An aspartate in a surface loop was the most distinctive residue of this site, since the starting antibody reached it with three heavy-chain residues at once. It belonged to the target, a bacterial cupin domain-containing protein, and the binder was an antibody Fv. All structures and outcomes here were computed, with each effect on binding inferred from a modelled complex rather than measured.

Target sequence: MAIEIVDVTGLARDVKKRKVIMNTRKMHAWEHYLAEPGDHTDMHCHPGDQTFMVLEGECTMRFPDGGESVMKPGVVALIEGGSFYQLVNTHDGPTVLMGTRTGPNAANQHINHETRENTRAPSDREAKVLGV

Starting heavy and light chains: VH: DVQLQESGPSLVKPSQTLSLTCSVTGDSITSRGWSWIRKFPGNRLEYMGYVSHSGNTYYNPSLKSRISITRDTSKNQYYLDLNSVTTEDTATYYCANRMLRYWGQGTLVTVSA VL: DIVLTQSPATLSVTPGNSVSLSCRASQSIGYFLHWYQQKSHESPRLLIKFAKRLESGIPSRFSGSGSGTDFTLSINSVETEDFGMYFCQQFENKNSTFGGGTKLEIK

Co-folded model of the target and the binder:
């Protein structure tokens, strides 16, 4: 399909963490739900380039050097592959982000800053694509 | 401009249930989470628990068998019930949002025979 | 439970001087620590959130620092309105806890 149109308003509130909304061989897009104040990711990176935009709430992006950037609705961040970051819900309520990343979702890796290990397991569908 | 106001009895007898109401104005009760905190004589603060924006609850383990936090979205209120009180439950009770930015005035509840 | 230990228990200061208040956590809480002021007969007032973020409307003489287990609230040039109790609160997990407080009083 050459064009996909998805209304993402309210969609992520039905999931606890992450929902892939668009997925091609060259890129994927998802919504990320940080339900409660203080919810956060680990400090991590991905091989692909990505963007994040806050749809609702407030997200603070933290960096290994202790720096941080506050993202309010409409703020977009670009994160080149290999750059480490942590997302933190600093809103008094839920925070919802939309992300885009290069490459298909199945090829994505989630590399922890401390251990340098990939902490992402493939889904059942991704395992079938990979020939298992 | 979020405002919170506690209401309820100031005197409760031992073994009874302490019931308090928090009335919220300036925000919908479903927009965020809401907490109960108490301050004992001697200035010790205790986080009692919360109800989340989606209605899920968390209770301090020290109170878990005795505490209930509920809400009524049509009245824009949330509630504390603390069962089987003793004199050790004498404290000033506060309602507040989950992030503890906005606080009620506090209400002193004395538990005595 | 995560225990927060505040020191000193009481801090006497002459107005105009600067002070630092300590809060130590029994395990790492990252930067998920808030600071509150409570004056007599008032509700707690949020001063600093997430270890170092000054809350809107709080005077700039207040600042916070630290991460992990050791945190500091600093007050530059203490004013008479600053006397009262100060509490830290960890927000790292759902079982939030408070420190025992530091009383700031006039010397």
């Amino acid at each position: 399909m050459a064009i996909e149109i998805v209304d993402v308003t309210g969609l992520a509130r039905d999931v606890k963490k992450r929902k892939v909304i668009m997925n091609t061989r060259k890129m994927h897009a998802w919504e990320h739900y940080l339900a409660e104040p203080g919810d956060h990711t680990d400090m991590h990176c991905h091989p692909g380039d990505q963007t994040f935009m806050v749809l609702e709430g407030e997200c603070t992006m933290r960096f290994p050097d202790g720096g941080e950037s506050v993202m309010k609705p409409g703020v977009v961040a670009l994160i080149e592959g290999g750059s480490f970051y942590q997302l933190v819900n600093t809103h008094d309520g839920p925070t919802v982000l939309m992300g885009t990343r290069t490459g298909p979702n199945a090829a994505n890796q989630h590399i922890n800053h401390e251990t340098r290990e990939n902490t992402r397991a493939p889904s059942d569908r991704e395992a079938k694509v990979l020939g298992v | 401009d979020v405002q919170l106001q506690e209401s309820g009895p100031s005197l409760v007898k031992p073994s009874q249930t302490l019931s308090l109401t928090c009335s919220v104005t300036g925000d919908s009760i479903t927009s965020r989470g809401w907490s109960w905190i108490r301050k004992f004589p001697g200035n010790r603060l205790e986080y009692m628990g919360y109800v989340s924006h989606s209605g899920n609850t968390y209770y301090n383990p020290s109170l878990k068998s005795r505490i209930s936090i509920t809400r009524d979205t049509s009245k824009n209120q949330y509630y504390l019930d603390l069962n089987s009180v003793t004199t050790e439950d004498t404290a000033t009770y506060y309602c507040a949002n989950r992030m503890l930015r906005y606080w009620g005035q506090g209400t002193l509840v004395t538990v005595s025979a | 439970d995560i225990v927060l230990t505040q020191s000193p228990a009481t801090l006497s200061v002459t107005p105009g001087n600067s002070v630092s208040l300590s809060c130590r956590a029994s395990q790492s809480i990252g930067y998920f620590l808030h600071w509150y002021q409570q004056k007599s007969h008032e509700s707690p007032r949020l001063l600093i959130k997430f270890a170092k973020r000054l809350e809107s409307g709080i005077p700039s003489r207040f600042s916070g620092s630290g991460s992990g287990t050791d945190f500091t609230l600093s007050i530059n040039s203490v004013e008479t309105e600053d006397f009262g109790m100060y509490f830290c609160q960890q927000f790292e997990n759902k079982n939030s806890t408070f420190g025992g407080g530091t009383k700031l009083e006039i010397k």

Numbering runs sequentially along each chain. Binder residues are marked heavy or light, and the others belong to the target.

The aspartate, D92, met heavy R32, N97 and M99. In another loop, E36 hydrogen-bonded to heavy Y50, while P37 lay against heavy R98, heavy M99 and light F91. The light chain also reached the neighbouring strands, where light R53 formed a salt bridge with E68, along with one to E58 in a loop. This Fv served as the first working design.

## Mutant 1: light position 30

Light G30D was predicted to stabilize the complex. The glycine in CDR-L1 had made no steady contact, whereas the aspartate formed a salt bridge with R62 on a target strand. Light Y31 lost its packing on V88 and light F32 its packing on G38, but the new charge pair apparently outweighed both losses. The change entered the working design.

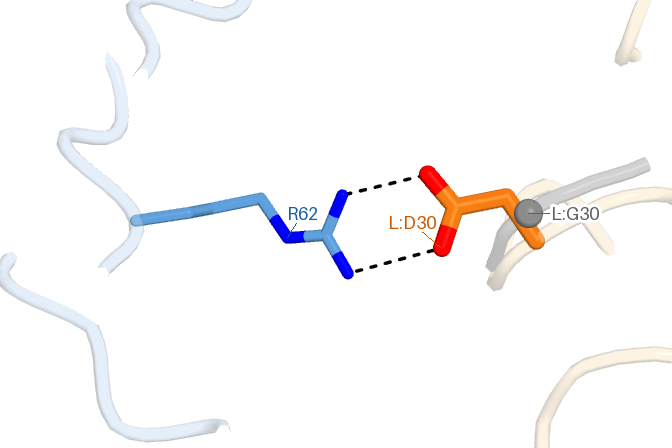
Light G30D beside target R62, with the old residue in gray, the new one in orange and the target's residues in blue. Here and below, any dashes link polar atoms that lie close in one sampled model; the description keeps to bonds found in a majority of the models.

## Mutant 2: CDR-H3, CDR-L1 and CDR-L3

Heavy M99L + light I29V + light Y31I + light N93T ranked lower than the working design. Heavy L99 still packed on P37 and D92 but lacked the methionine's backbone hydrogen bond to D92. Light I31 lay against R62 as the tyrosine had, and light positions 29 and 93 had no steady contact before or after. The missing hydrogen bond may have mattered, though no single change could be blamed. None was kept.

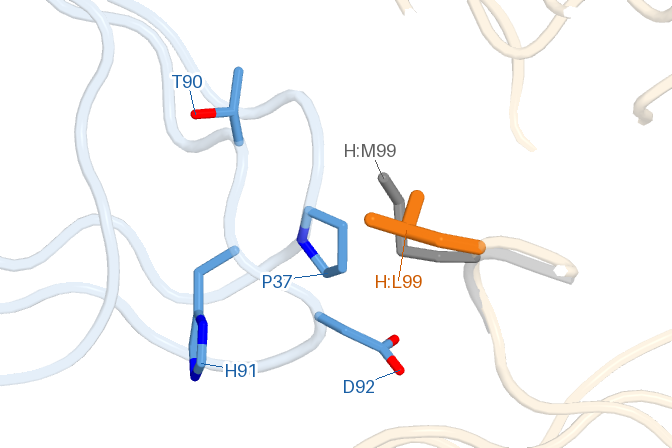
Heavy M99L with target P37, T90, H91 and D92.

## Mutant 3: four CDRs

Heavy S52V + heavy N97T + light F32D + light K94R ranked far worse, and no reliable complex could be modelled. Heavy N97 had hydrogen-bonded to D92 and light F32 had packed on V88, while heavy S52 and light K94 had only grazed E36. Threonine may have been too short to replace the amide, and aspartate would be a poor partner for a valine. Both explanations remained guesses, and the set was discarded.

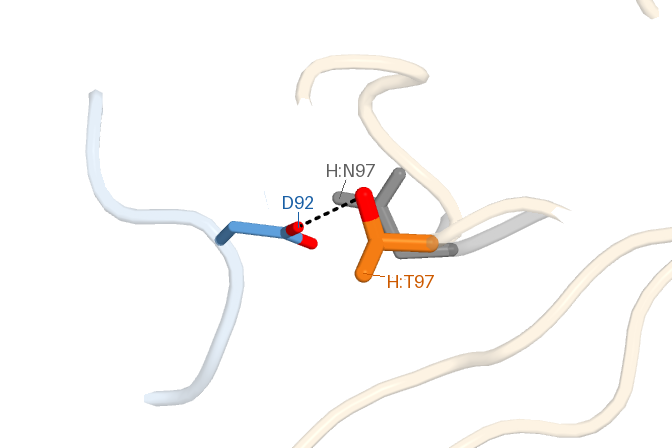
Heavy N97T with target D92.

## Mutant 4: heavy position 54

Heavy S54V left the ranking essentially unchanged. Neither serine nor valine at this CDR-H2 position touched the target steadily, so the added hydrophobic surface presumably had nothing to bury itself against. The working design kept serine.

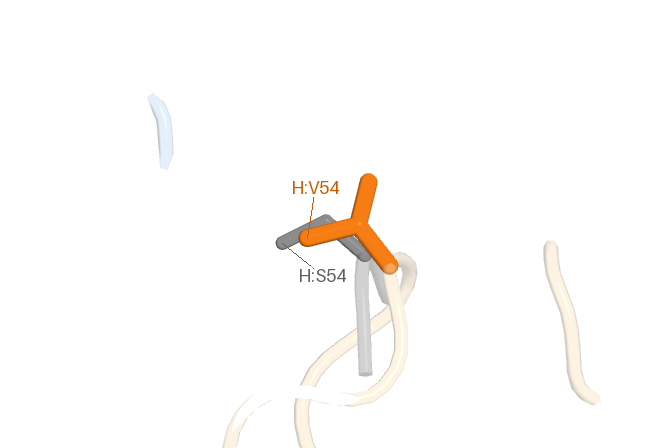
Heavy S54V, with no target residue near enough to be drawn.

## Mutant 5: light position 92

Light E92K scored about level with the working design. The glutamate in CDR-L3 had no steady partner, and the lysine merely brushed H40. Even a charge reversal seemed to count for little at the rim of the interface, and it was not adopted.

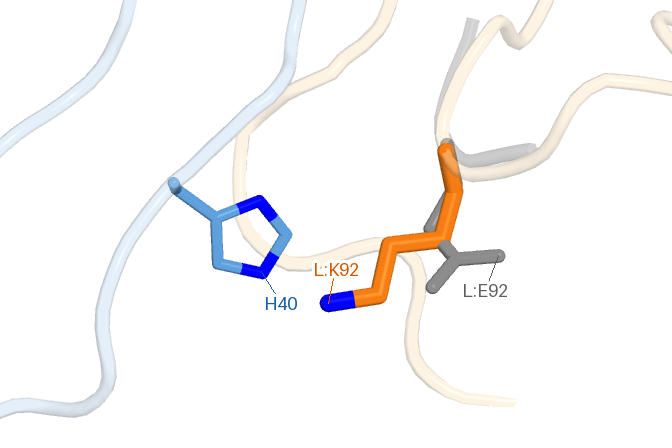
Light E92K with target H40.

## Mutant 6: light position 31

With light Y31F, predicted affinity stayed about the same. The phenylalanine preserved the packing on R62 and added V88, while light F32 regained G38. The tyrosine hydroxyl therefore appeared dispensable, although the extra contacts brought no clear benefit. Tyrosine stayed.

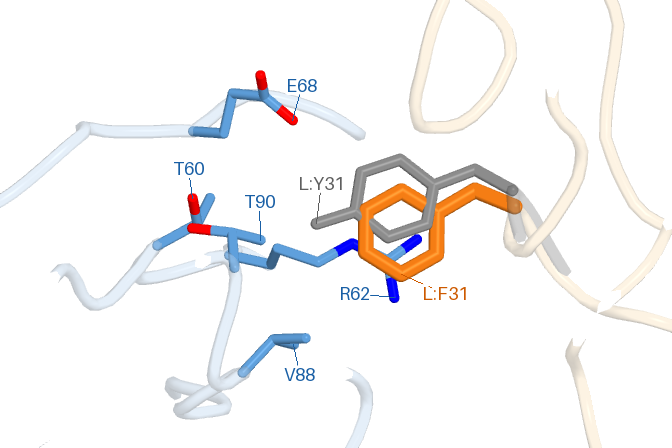
Light Y31F among target T60, R62, E68, V88 and T90.

## Mutant 7: light position 52

Light K52S ranked alongside the working design. The CDR-L2 lysine had only skimmed G66, and the shorter serine made no steady contact. So faint a touch was probably worth little. The change was not carried forward.

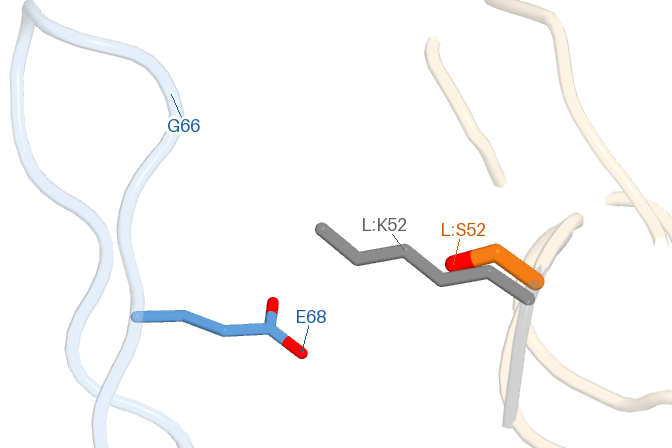
Light K52S near target G66 and E68.

## Mutant 8: the three light CDRs

Light D30S + light F32H + light R53S + light F91L was far inferior by the score and yielded no trustworthy binding pose. Light D30 had paired with R62, and light R53 had bridged E58 and E68 while hydrogen-bonding to T60. Light F32 and F91 had packed on V88 and P37, respectively.

Serines could not replace those salt bridges, and both phenylalanines were exchanged at the same time. The combined loss plausibly undid the light chain's hold, but each change's share was unknown. The working design stood.

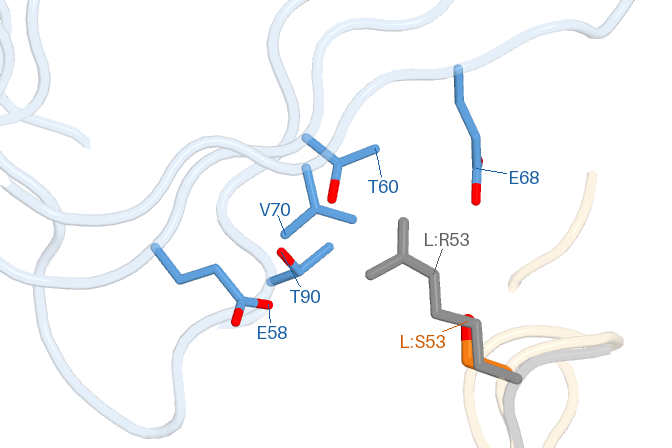
Light R53S, laid onto the earlier design's pose, with target E58, T60, E68, V70 and T90.

## Mutant 9: charged and aromatic residues

Heavy R32Y + heavy Y50K + light D30W + light K94R was predicted to destabilize the complex greatly, leaving its arrangement uncertain. The changes removed the charges that had paired heavy R32 with D92 and light D30 with R62. They also replaced heavy Y50, which had both packed on and hydrogen-bonded to E36, and light K94, which had scarcely reached it.

Lysine and arginine might seem natural partners for E36, but here they evidently could not make up for what was lost. No individual cause was isolated, and nothing was retained.

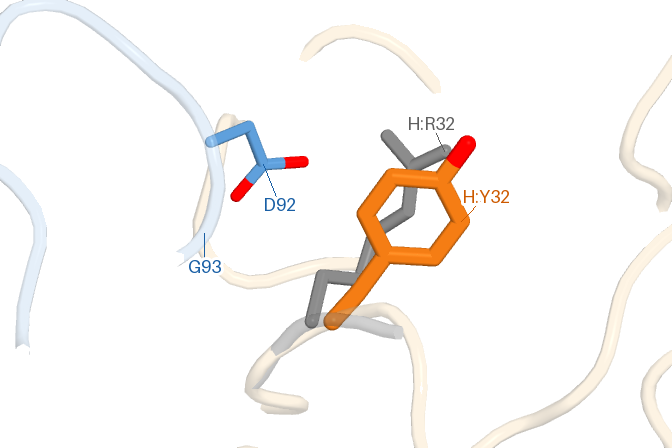
Heavy R32Y, laid onto the earlier design's pose, with target D92 and G93.

## Mutant 10: heavy position 99

Heavy M99L alone made no appreciable difference to the ranking. Like methionine, leucine packed on P37 and D92, and this time the backbone hydrogen bond to D92 survived. Light F32 also picked up G38. A nonpolar side chain of similar size thus seemed sufficient, and leucine by itself did not explain the decline of mutant 2. Methionine remained.

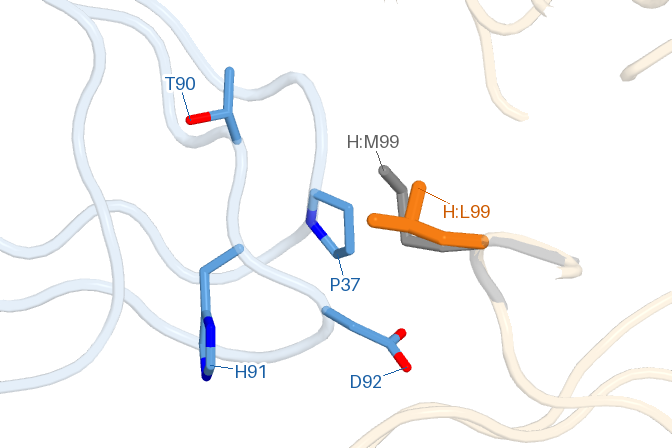
Heavy M99L, as a single change, with target P37, T90, H91 and D92.

## Mutant 11: heavy position 52

With heavy S52H, predicted affinity decreased. Histidine packed on E36, which serine had hardly reached, and light K94 gained a salt bridge to that glutamate. However, neighbouring heavy H53 lost its packing on A35. The ring may have crowded CDR-H2 against the target loop, although the contacts alone did not account for the decline. New contacts were no guarantee of a higher rank, and the change was dropped.

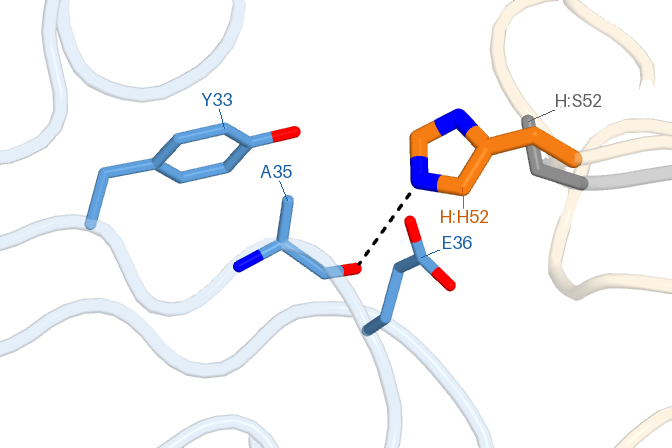
Heavy S52H with target Y33, A35 and E36.

## Mutant 12: heavy position 99 again

Heavy M99R ranked much lower, with no dependable pose for the Fv. Methionine had packed on P37 and D92, and leucine had done the same. Arginine might have been expected to pair with the aspartate, but the position more likely needed a nonpolar group of moderate size and could not house a long, charged one. Since this change came alone, the loss could be assigned to it. The working design kept methionine.

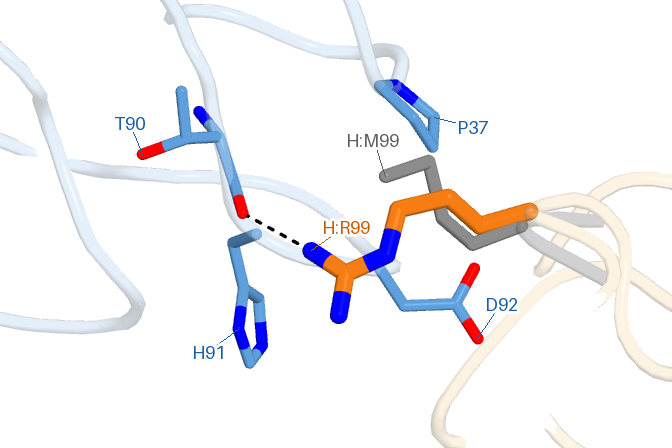
Heavy M99R with target P37, T90, H91 and D92.

## Mutant 13: the three heavy CDRs

Heavy S31K + heavy S52N + heavy S54V + heavy R101S was superior by the score. Heavy N52 formed a hydrogen bond to E36, where serine had made only a glancing contact, and light F32 regained G38. Heavy K31, like the serine before it, just brushed D92, G93 and P94. Heavy positions 54 and 101 had no steady contact in either form.

An amide, smaller than the histidine ring, could plausibly reach the glutamate without crowding it. Still, that bond could not be credited with the gain, because the changes came together and only heavy S54V had been tried alone. All four entered the working design.

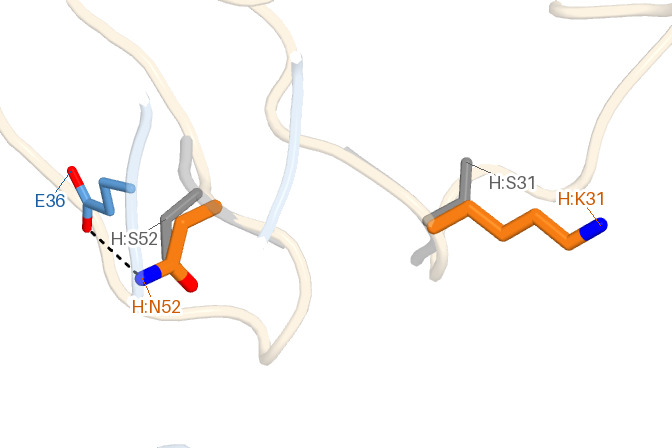
Heavy S31K and heavy S52N with target E36.

## Mutant 14: light position 31 again

Light Y31I ranked about even with the updated working design. Isoleucine took over the packing on R62, and light F91 gained contact with P37. Together with the phenylalanine result, this suggested that the position needed some hydrophobic bulk but no particular ring. It also made this change a less likely sole cause of mutant 2's decline. Tyrosine was retained.

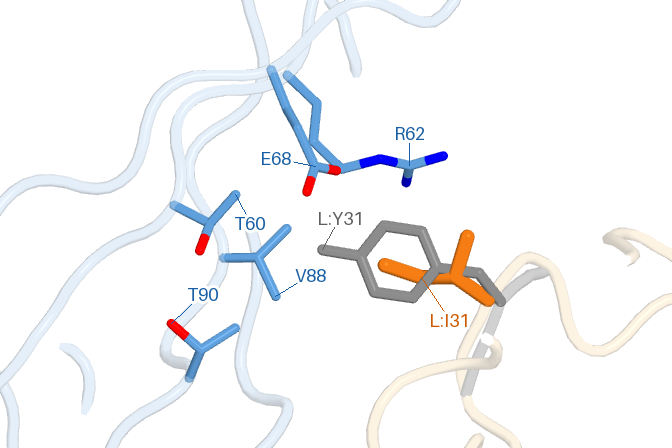
Light Y31I among target T60, R62, E68, V88 and T90.

## Mutant 15: heavy position 98

Heavy R98K was predicted to leave the complex about as stable as before. Lysine packed on P37 just as arginine had, presumably because both offer a long aliphatic stem. Further packing appeared between heavy M99 and H91, light Y31 and V88, and light F91 and G38, without lifting the rank. Arginine stayed.

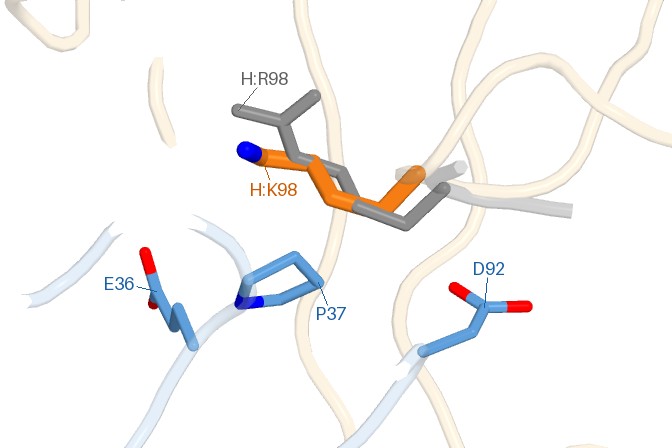
Heavy R98K with target E36, P37 and D92.

## Mutant 16: serines and a glycine

Heavy K31S + heavy N52S + heavy L100G + light K52S was comparable by the score. Restoring heavy S52 removed the asparagine's hydrogen bond to E36, but heavy R98 formed a salt bridge to that residue and heavy M99 packed on H91. Heavy position 31 kept its faint contacts, heavy position 100 still had no steady partner, and light position 52 lost its light touch on G66.

The salt bridge may have compensated for the hydrogen bond, or heavy K31 and N52 may never have contributed much. The source of mutant 13's gain therefore stayed unresolved, and these changes were not adopted.

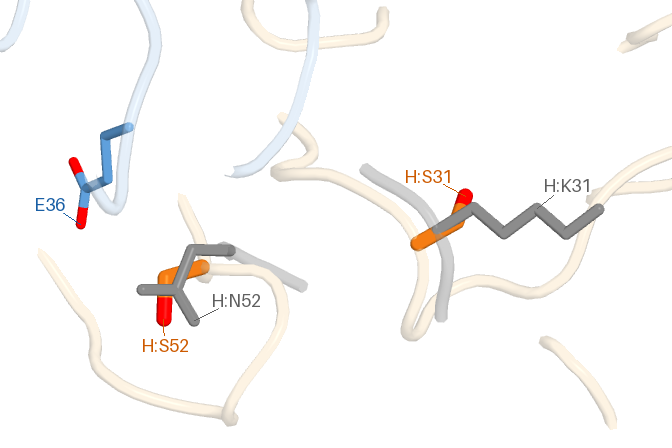
Heavy K31S and heavy N52S with target E36.

## The resulting design

The best design overall was mutant 13, carrying light G30D + heavy S31K + heavy S52N + heavy S54V + heavy R101S. It ranked better than the start, and its interface was predicted with moderate confidence.

Final heavy and light chains: VH: DVQLQESGPSLVKPSQTLSLTCSVTGDSITKRGWSWIRKFPGNRLEYMGYVNHVGNTYYNPSLKSRISITRDTSKNQYYLDLNSVTTEDTATYYCANRMLSYWGQGTLVTVSA VL: DIVLTQSPATLSVTPGNSVSLSCRASQSIDYFLHWYQQKSHESPRLLIKFAKRLESGIPSRFSGSGSGTDFTLSINSVETEDFGMYFCQQFENKNSTFGGGTKLEIK

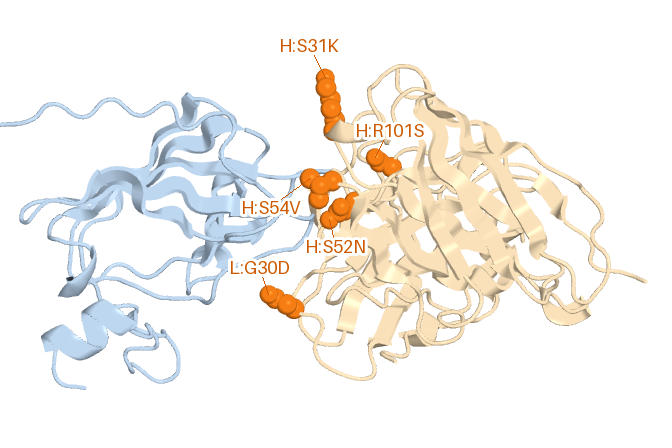
The whole final complex, with the target in pale blue, the binder in pale orange and the side chains that differ from the start as orange spheres.

## What the target wanted

The predictions favored a heavy chain that surrounded D92 with a positive charge at position 32, an amide at 97 and methionine or leucine at 99. Heavy position 98 packed on P37 with either arginine or lysine. At E36 they favored hydrogen-bond donors, heavy Y50 and a small polar residue at heavy 52, with heavy H53 bonding to Y33 nearby.

On the light chain, the predictions favored aspartate at 30 opposite R62, the only gain traced to a single change. Light position 31 accepted tyrosine, phenylalanine or isoleucine. The best design also kept light R53 against E58, T60 and E68, light F32 on G38, H40 and V88, and light F50 on T90. The need for heavy R32, Y50 and N97 and light F32 and R53 was inferred only from contacts and combined changes, and heavy H53 and light F50 were never varied.

The predictions argued against arginine at heavy 99, histidine at heavy 52, and replacing several salt-bridging, hydrogen-bonding or aromatic contact residues at once. Single changes at the rim, at heavy 54 and light 52 and 92, made little computed difference.